The target is a molecular chaperone from Proteus.

Target sequence: MVKKIKFSLFALIFSLLNITLANASVGLETTRLIYNENDKSGSLVAFNNNKELNYLIQSWIVDKDNNISDEFIITPPVLKVQALNKNTLDITKIKETPNNKESLYWVNVKFIAPGNKNDENVLRYTIINKIKLIYRPTVLQDLIPEKAVEQLTVKTNNGFVSIYNPTGVYINLSGALEGDKKIETPSYIEPFSEIKVSANLNKSFSINYINDLGKVLSHKFN

Starting minibinder sequence: MKYKIEIYLDGKLVTEKYLKDVSLEEAEKIAEKIAKKFNSNAKLKAKIFYYDGDSETIIEKEFN

Backbone model:
Amino acid sequence: MVKKIKFSLFALIFSLLNITLANASVGLETTRLIYNENDKSGSLVAFNNNKELNYLIQSWIVDKDNNISDEFIITPPVLKVQALNKNTLDITKIKETPNNKESLYWVNVKFIAPGNKNDENVLRYTIINKIKLIYRPTVLQDLIPEKAVEQLTVKTNNGFVSIYNPTGVYINLSGALEGDKKIETPSYIEPFSEIKVSANLNKSFSINYINDLGKVLSHKFN
Amino acid sequence: MKYKIEIYLDGKLVTEKYLKDVSLEEAEKIAEKIAKKFNSNAKLKAKIFYYDGDSETIIEKEFN
């Protein structure tokens, strides 16, 4: 009885010691943000898992052309995230966007380490996380990525495959396959737009796309 | 993971290298090793880029 209790307590303590949270030192809790038309705001959590260092963060939103956004603001633009702490950033839509298609932005969060007087070789250390912000009009709320990819069309032209997106939603990509050969792709296919990739439809051809939850899925064309 | 490393000497890109199948710690060590091969009197900056399939991360180190 007593030996079993002591072993059980030891196993519990040992089990707790083996619980590791293998997280980056600083980062965002979200890898993408979907902002629905009816949302009053979006939120984004920045975390600091460093035990001692406080990080300064700077945040801003750019459009797909890398210009500062007129349509969305992120607040506060500068704040400190203390060691072992989190802070929330708020995203607010302040200007109209098209109602017949999604709009894509990039949220930038720059983490700036404090100066280190004892590291004479490193003057500055920064980490920038960039995540997609996708605005979704209500008319598109049922056209989830899994349904939208079914509407993609392909054409072959001497060493190229053209992929056309006839929908109002972004098709977020993480590559393509020609047989077993990995093919590089842009980060997305815009609404009502096409991309070209160096591939051949004589073999199996598929894309890898990313759904709203950040899951990578495959879509075969042949 | 795949990484791109850029090394800048006095603001000019002097090296571009791609790594795969390494950790971030390894990529950072490799970037520092490459940067240290350049003239120590110049302003050195290393940028490490990676894309995890959903988001992009850029790490910048500036050296004396």

All structures and binding effects here are computed predictions, and none has been tested by experiment.

## Round 1: Position 64

Problem: Is mutating binder asparagine 64 to valine a gain or a loss for binding?

Solution: Neither, by prediction. Val64 keeps the backbone hydrogen bond to target Asn121 and adds packing against Asn121 and Leu123, without evident benefit. The starting sequence remains the working design.

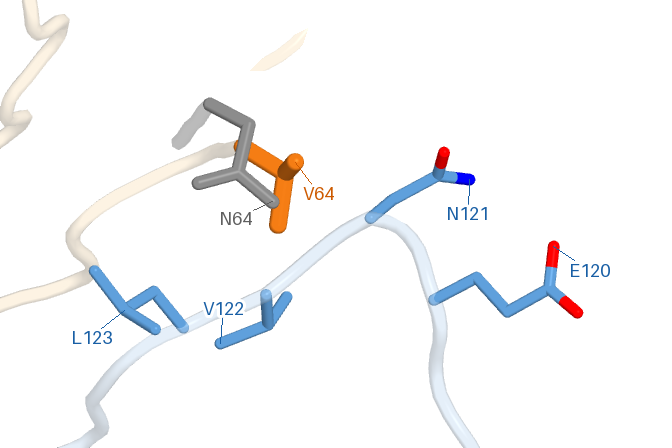
Asparagine 64 to valine, with the old side chain gray, the new one orange, and target Glu120 through Leu123 blue. Here and below, any dashes link polar atoms that lie close in one sampled model; the description keeps to bonds found in a majority of the models.

## Round 2: Position 61

Problem: With lysine 61 to isoleucine, does the binder retain, exceed or fall short of the working design's binding?

Solution: It is predicted to exceed it. Lys61, in the binder's fourth strand, rests against target Tyr125, while Ile61 reaches both Tyr125 and Val122. A branched, nonpolar side chain probably suits both the strand and this hydrophobic patch. The mutation is kept.

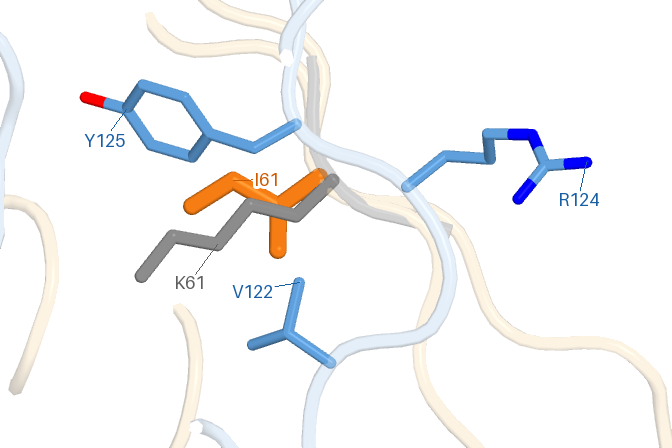
Lysine 61 to isoleucine near target Val122, Arg124 and Tyr125, with the old binder overlaid on the new pose.

## Round 3: Position 58

Problem: What is the binding consequence of mutating binder isoleucine 58 to tyrosine?

Solution: Reduced predicted binding. Tyr58 keeps the backbone bond to target Ile128 and adds packing there. Binder Asp54 and Asn64 also gain packing, but Asp54 loses its hydrogen bond to target Thr31. These contacts do not clearly explain the decline. Ile58 stays.

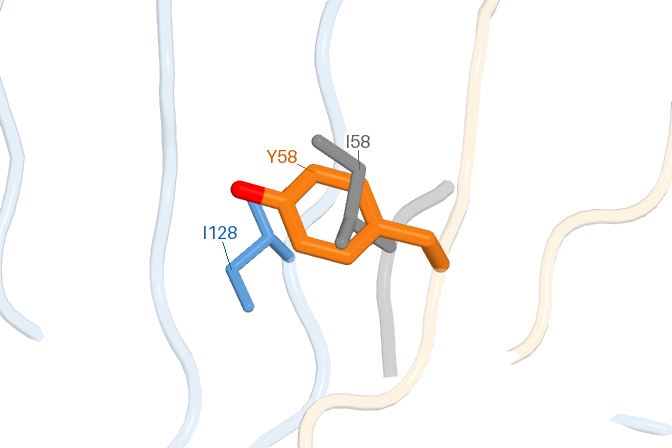
Isoleucine 58 to tyrosine beside target Ile128.

## Round 4: Positions 28 and 63

Problem: Do glutamate 28 to proline and phenylalanine 63 to tyrosine reduce the binder's affinity?

Solution: Yes, predicted affinity decreases. Glu28, in the binder's helix, hydrogen-bonds to target Asn23 and Tyr125; proline loses both bonds and may distort the helix. Tyr63 settles against target Val122, which Phe63 only grazes. Neither mutation is tested alone, and both are dropped.

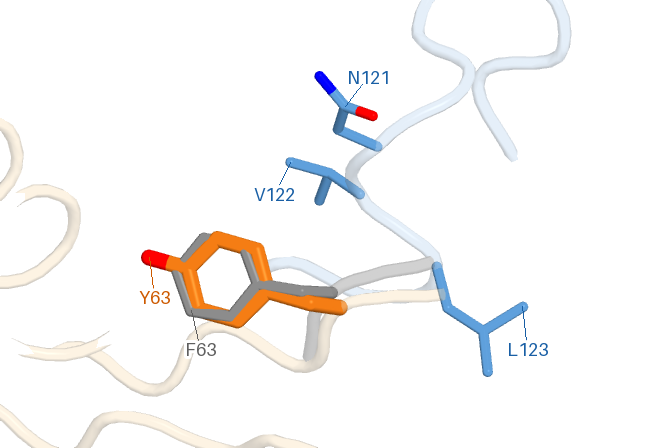
Phenylalanine 63 to tyrosine near target Asn121, Val122 and Leu123.

## Round 5: Position 62

Problem: Tighter or looser binding after mutating binder glutamate 62 to tyrosine?

Solution: Neither, really, in the model. Both residues lie against target Arg124 and pair with the backbone of Leu123 and Arg124. Binder Glu60 gains a salt bridge to target Lys110, while binder Asn64 loses its backbone bond. Glu62 stays.

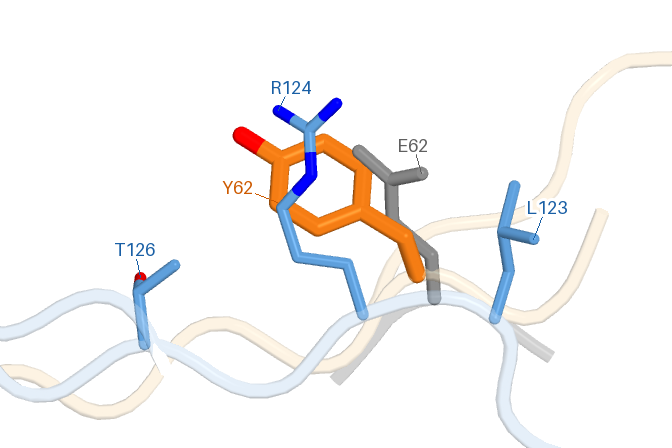
Glutamate 62 to tyrosine near target Leu123, Arg124 and Thr126.

## Round 6: Position 2

Problem: What does mutating binder lysine 2 to arginine do to binding?

Solution: It leaves predicted binding about unchanged. Arg2 forms a salt bridge with target Glu184, which lysine only brushes, but competition from water may offset the gain. Lys2 stays.

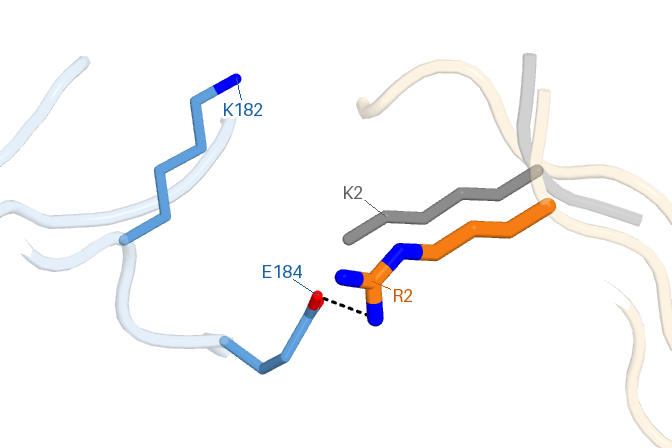
Lysine 2 to arginine near target Lys182 and Glu184.

## Round 7: Positions 54 and 58

Problem: Would you call aspartate 54 to asparagine with isoleucine 58 to proline a gain or a loss for the binder?

Solution: A large predicted loss. The variant cannot be placed reliably on the target, so its contacts are unknown. Asparagine lacks the charge for Asp54's salt bridge to target Arg32, and proline lacks an amide hydrogen, which may disrupt backbone pairing with target Ile128. Either could be responsible, and both are dropped.

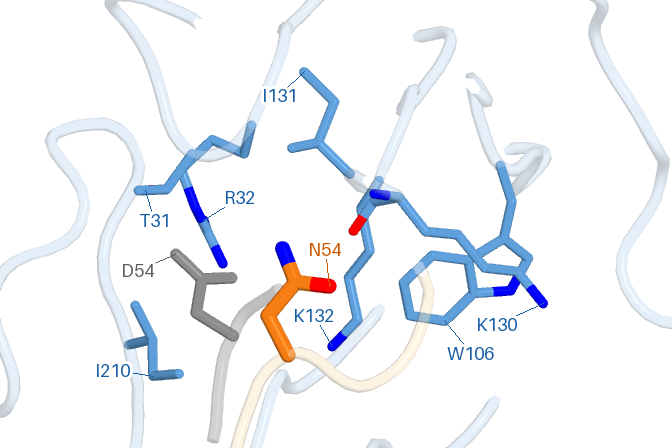
Aspartate 54 to asparagine, overlaid on the earlier design's pose, near target Thr31, Arg32, Lys132 and Ile210.

## Round 8: Positions 25 and 32

Problem: With glutamate 25 to aspartate and glutamate 32 to tyrosine, does the binder retain, exceed or fall short of its current binding?

Solution: It is predicted to retain it. The shorter Asp25 loses contact with target Thr20, while Tyr32 turns a glancing contact with target Asn121 into a hydrogen bond. Neither helix mutation is kept.

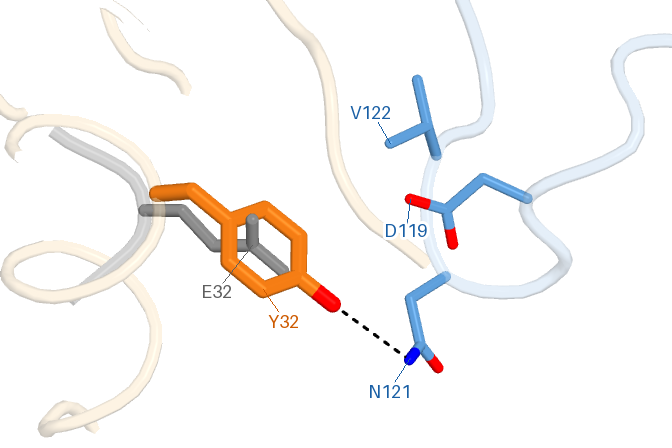
Glutamate 32 to tyrosine near target Asp119, Asn121 and Val122.

## Round 9: Position 25

Problem: How would you summarise the effect of mutating binder glutamate 25 to tryptophan?

Solution: Essentially unaltered predicted binding. Tryptophan finds no lasting partner, so Glu25's packing against target Thr20 appears dispensable. The working design stands.

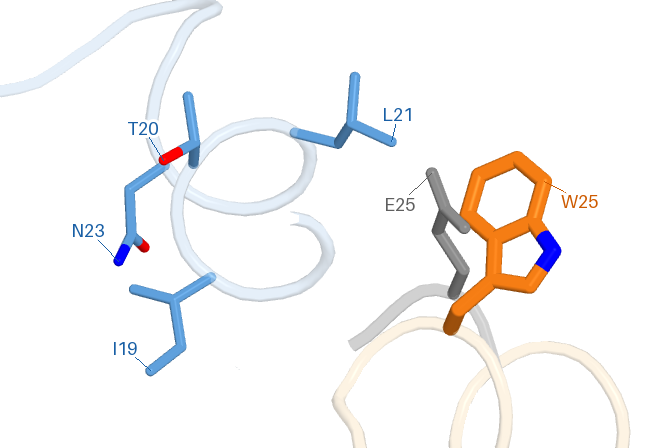
Glutamate 25 to tryptophan near target Ile19, Thr20, Leu21 and Asn23.

## Round 10: Positions 21 and 53

Problem: Do aspartate 21 to glutamate and glycine 53 to proline reduce the binder's affinity?

Solution: No, computed affinity seems steady. Position 21 has no stable target contact either way. Pro53 meets target Val216, whereas glycine only skims the surface, but binder Tyr51 and Asp54 lose their respective hydrogen bonds to target Ser187 and Thr31. Neither mutation is kept.

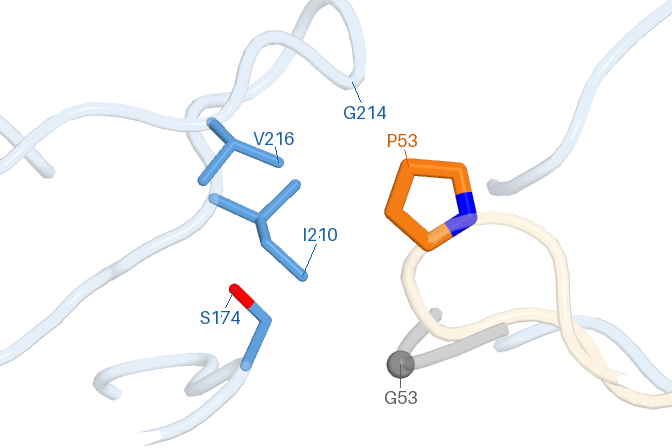
Glycine 53 to proline near target Ser174, Ile210 and Val216.

## Round 11: Positions 2 and 25

Problem: Tighter or looser binding after mutating binder lysine 2 to arginine and glutamate 25 to aspartate?

Solution: Neither, by prediction. As before, Arg2 gains the salt bridge to target Glu184 and Asp25 lets go of target Thr20. The working design stands.

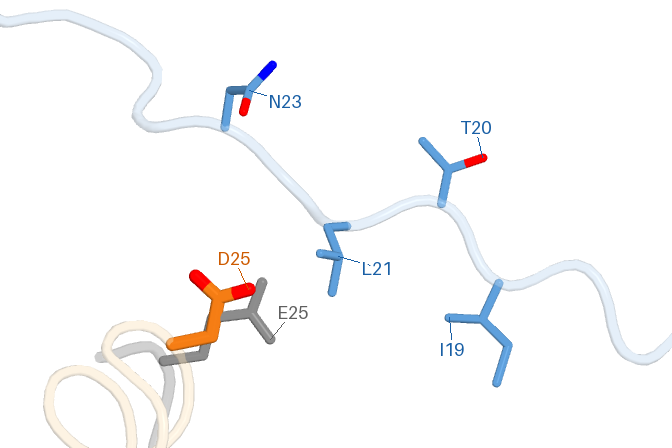
Glutamate 25 to aspartate near target Ile19, Thr20, Leu21 and Asn23.

## Round 12: Positions 53 and 59

Problem: What do the binder mutations glycine 53 to tyrosine and isoleucine 59 to serine do to binding?

Solution: They greatly impair predicted binding. Tyr53 gains packing against target Leu173 through Gly175 and Pro186, plus hydrogen bonds to Glu184 and Ser187. Binder Asp54 gains a salt bridge to target Lys132, and the hydrogen bonds lost in round 10 disappear again. Small, polar Ser59 gives up isoleucine's packing against target Tyr125. That loss may outweigh the gains, though replacing glycine with a bulky ring could also strain the loop. Both are dropped.

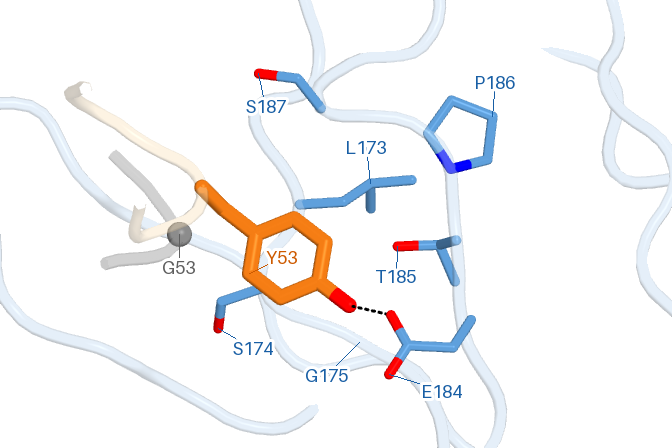
Glycine 53 to tyrosine near target Leu173 through Gly175 and Glu184 through Ser187.

## Round 13: Position 32

Problem: In your view, is mutating binder glutamate 32 to glycine a gain or a loss?

Solution: The prediction is a wash. Glu32 only grazes target Asn121, so there is probably little to lose when glycine removes that contact. Glu32 stays.

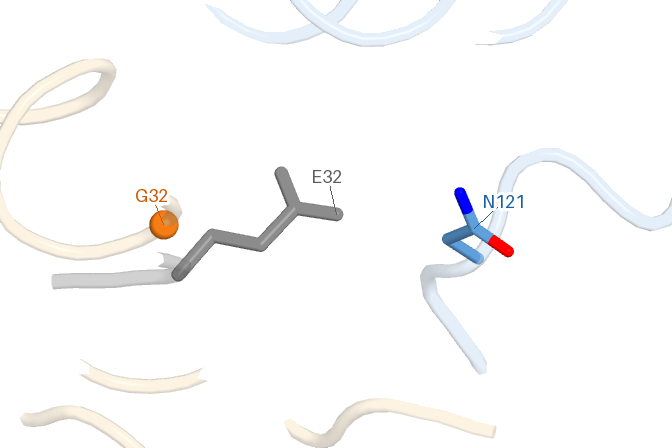
Glutamate 32 to glycine near target Asn121.

## Round 14: Positions 36 and 62

Problem: With lysine 36 to histidine and glutamate 62 to glutamine, does the binder match, exceed or fall short of the working design?

Solution: It matches it in predicted binding. His36, like lysine, hardly reaches target Asn121. Gln62 preserves the backbone pairing and adds packing against target Leu123, while binder Asn64 loses its backbone bond. As in round 5, position 62 seems to act mainly through its backbone. Neither mutation is kept.

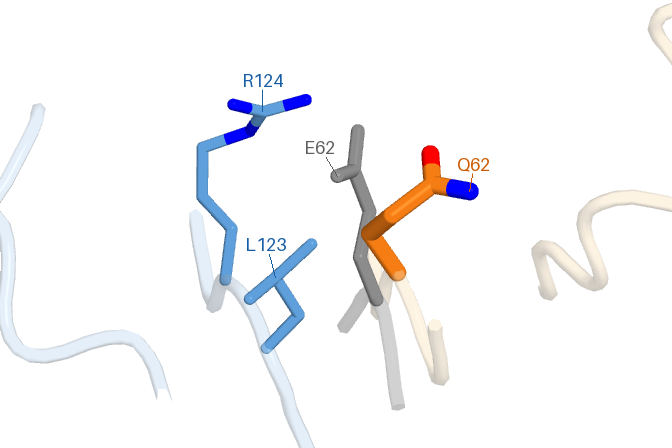
Glutamate 62 to glutamine beside target Leu123 and Arg124.

## Round 15: Position 32

Problem: What is the binding consequence of mutating only binder glutamate 32 to tyrosine?

Solution: Essentially unaltered binding in the model. Tyr32 replaces a faint contact with a hydrogen bond and packing at target Asn121, yet fares like glycine, suggesting this position contributes little. Glu32 stays.

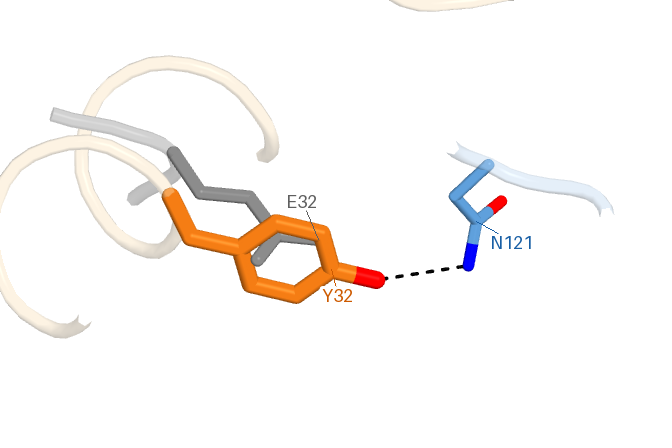
Glutamate 32 to tyrosine beside target Asn121.

## Round 16: Positions 29 and 60

Problem: Do lysine 29 to tyrosine and glutamate 60 to glutamine reduce the binder's affinity?

Solution: No, predicted affinity holds steady. Tyr29 loses a marginal contact with target Leu16. Gln60 keeps the backbone pairing with target Thr126 but loses a further hydrogen bond to it, and binder Tyr51 loses its bond to target Ser187. Neither mutation is kept.

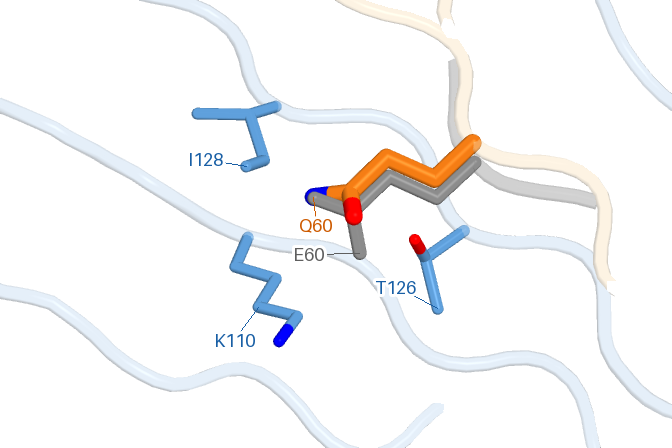
Glutamate 60 to glutamine near target Lys110, Thr126 and Ile128.

## Round 17: Positions 51 and 56

Problem: Tighter or looser binding after mutating binder tyrosine 51 to isoleucine and glutamate 56 to phenylalanine?

Solution: Tighter, by prediction. Phe56 preserves the backbone bond and packing with target Lys130 and also reaches target Trp106. Ile51 gives up the hydrogen bond to target Ser187. Binder Asp54 trades its bond to target Thr31 for packing and a salt bridge with Lys132. Binder Ile59 gains contact with target Ile127, while binder Ser55 loses contact with target Ile131. Aromatic packing against Trp106 is a plausible cause, but neither mutation is tested alone. Both are kept.

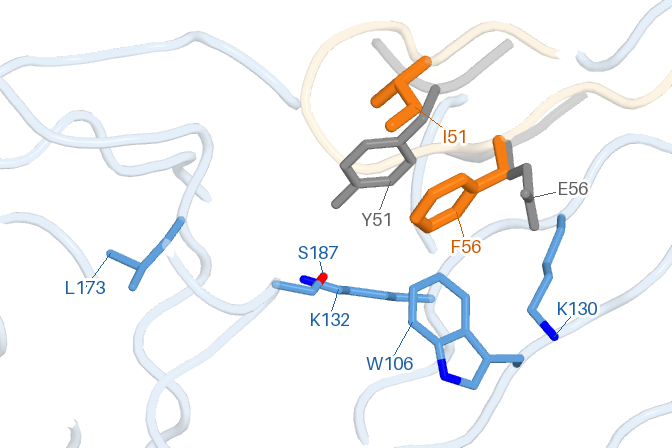
Glutamate 56 to phenylalanine and tyrosine 51 to isoleucine near target Trp106, Lys130, Lys132 and Ser187.

## What this target wants

The best design carries lysine 61 to isoleucine, tyrosine 51 to isoleucine and glutamate 56 to phenylalanine, and its predicted binding is far better than the start's.

Final sequence: MKYKIEIYLDGKLVTEKYLKDVSLEEAEKIAEKIAKKFNSNAKLKAKIFYIDGDSFTIIEIEFN

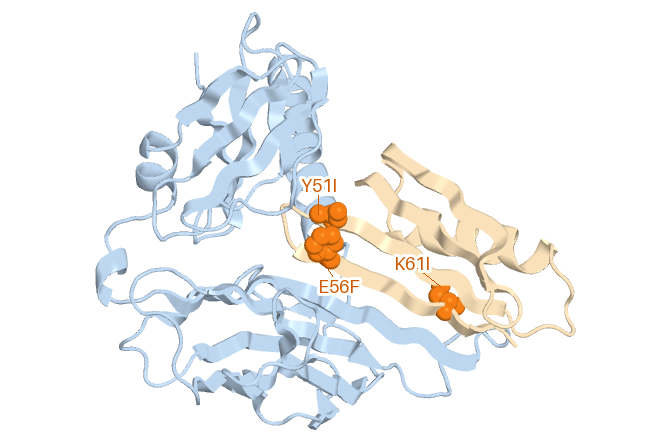
The final complex, with the target pale blue, the binder pale orange, and side chains that differ from the start as orange spheres.

The predictions favor a binder strand that pairs backbone to backbone with the target from Asn121 to Lys130, through binder positions 56, 58, 60, 62 and 64. The last three tolerate the side chains tried, while 58 prefers isoleucine to tyrosine.

Along this strand they favor hydrophobic side chains: Ile61 against target Val122 and Tyr125 and, on the weaker evidence of paired mutations, Ile59 against target Tyr125 and Ile127, and Phe56 against target Trp106. In the preceding loop, a negative charge at binder position 54 appears to suit target Arg32 and Lys132.

They caution against proline at binder position 28 or 58, a small polar residue at 59 and a neutral one at 54, although each is tested only alongside another mutation. Extra contacts at positions 2, 32 and 64 bring no predicted gain.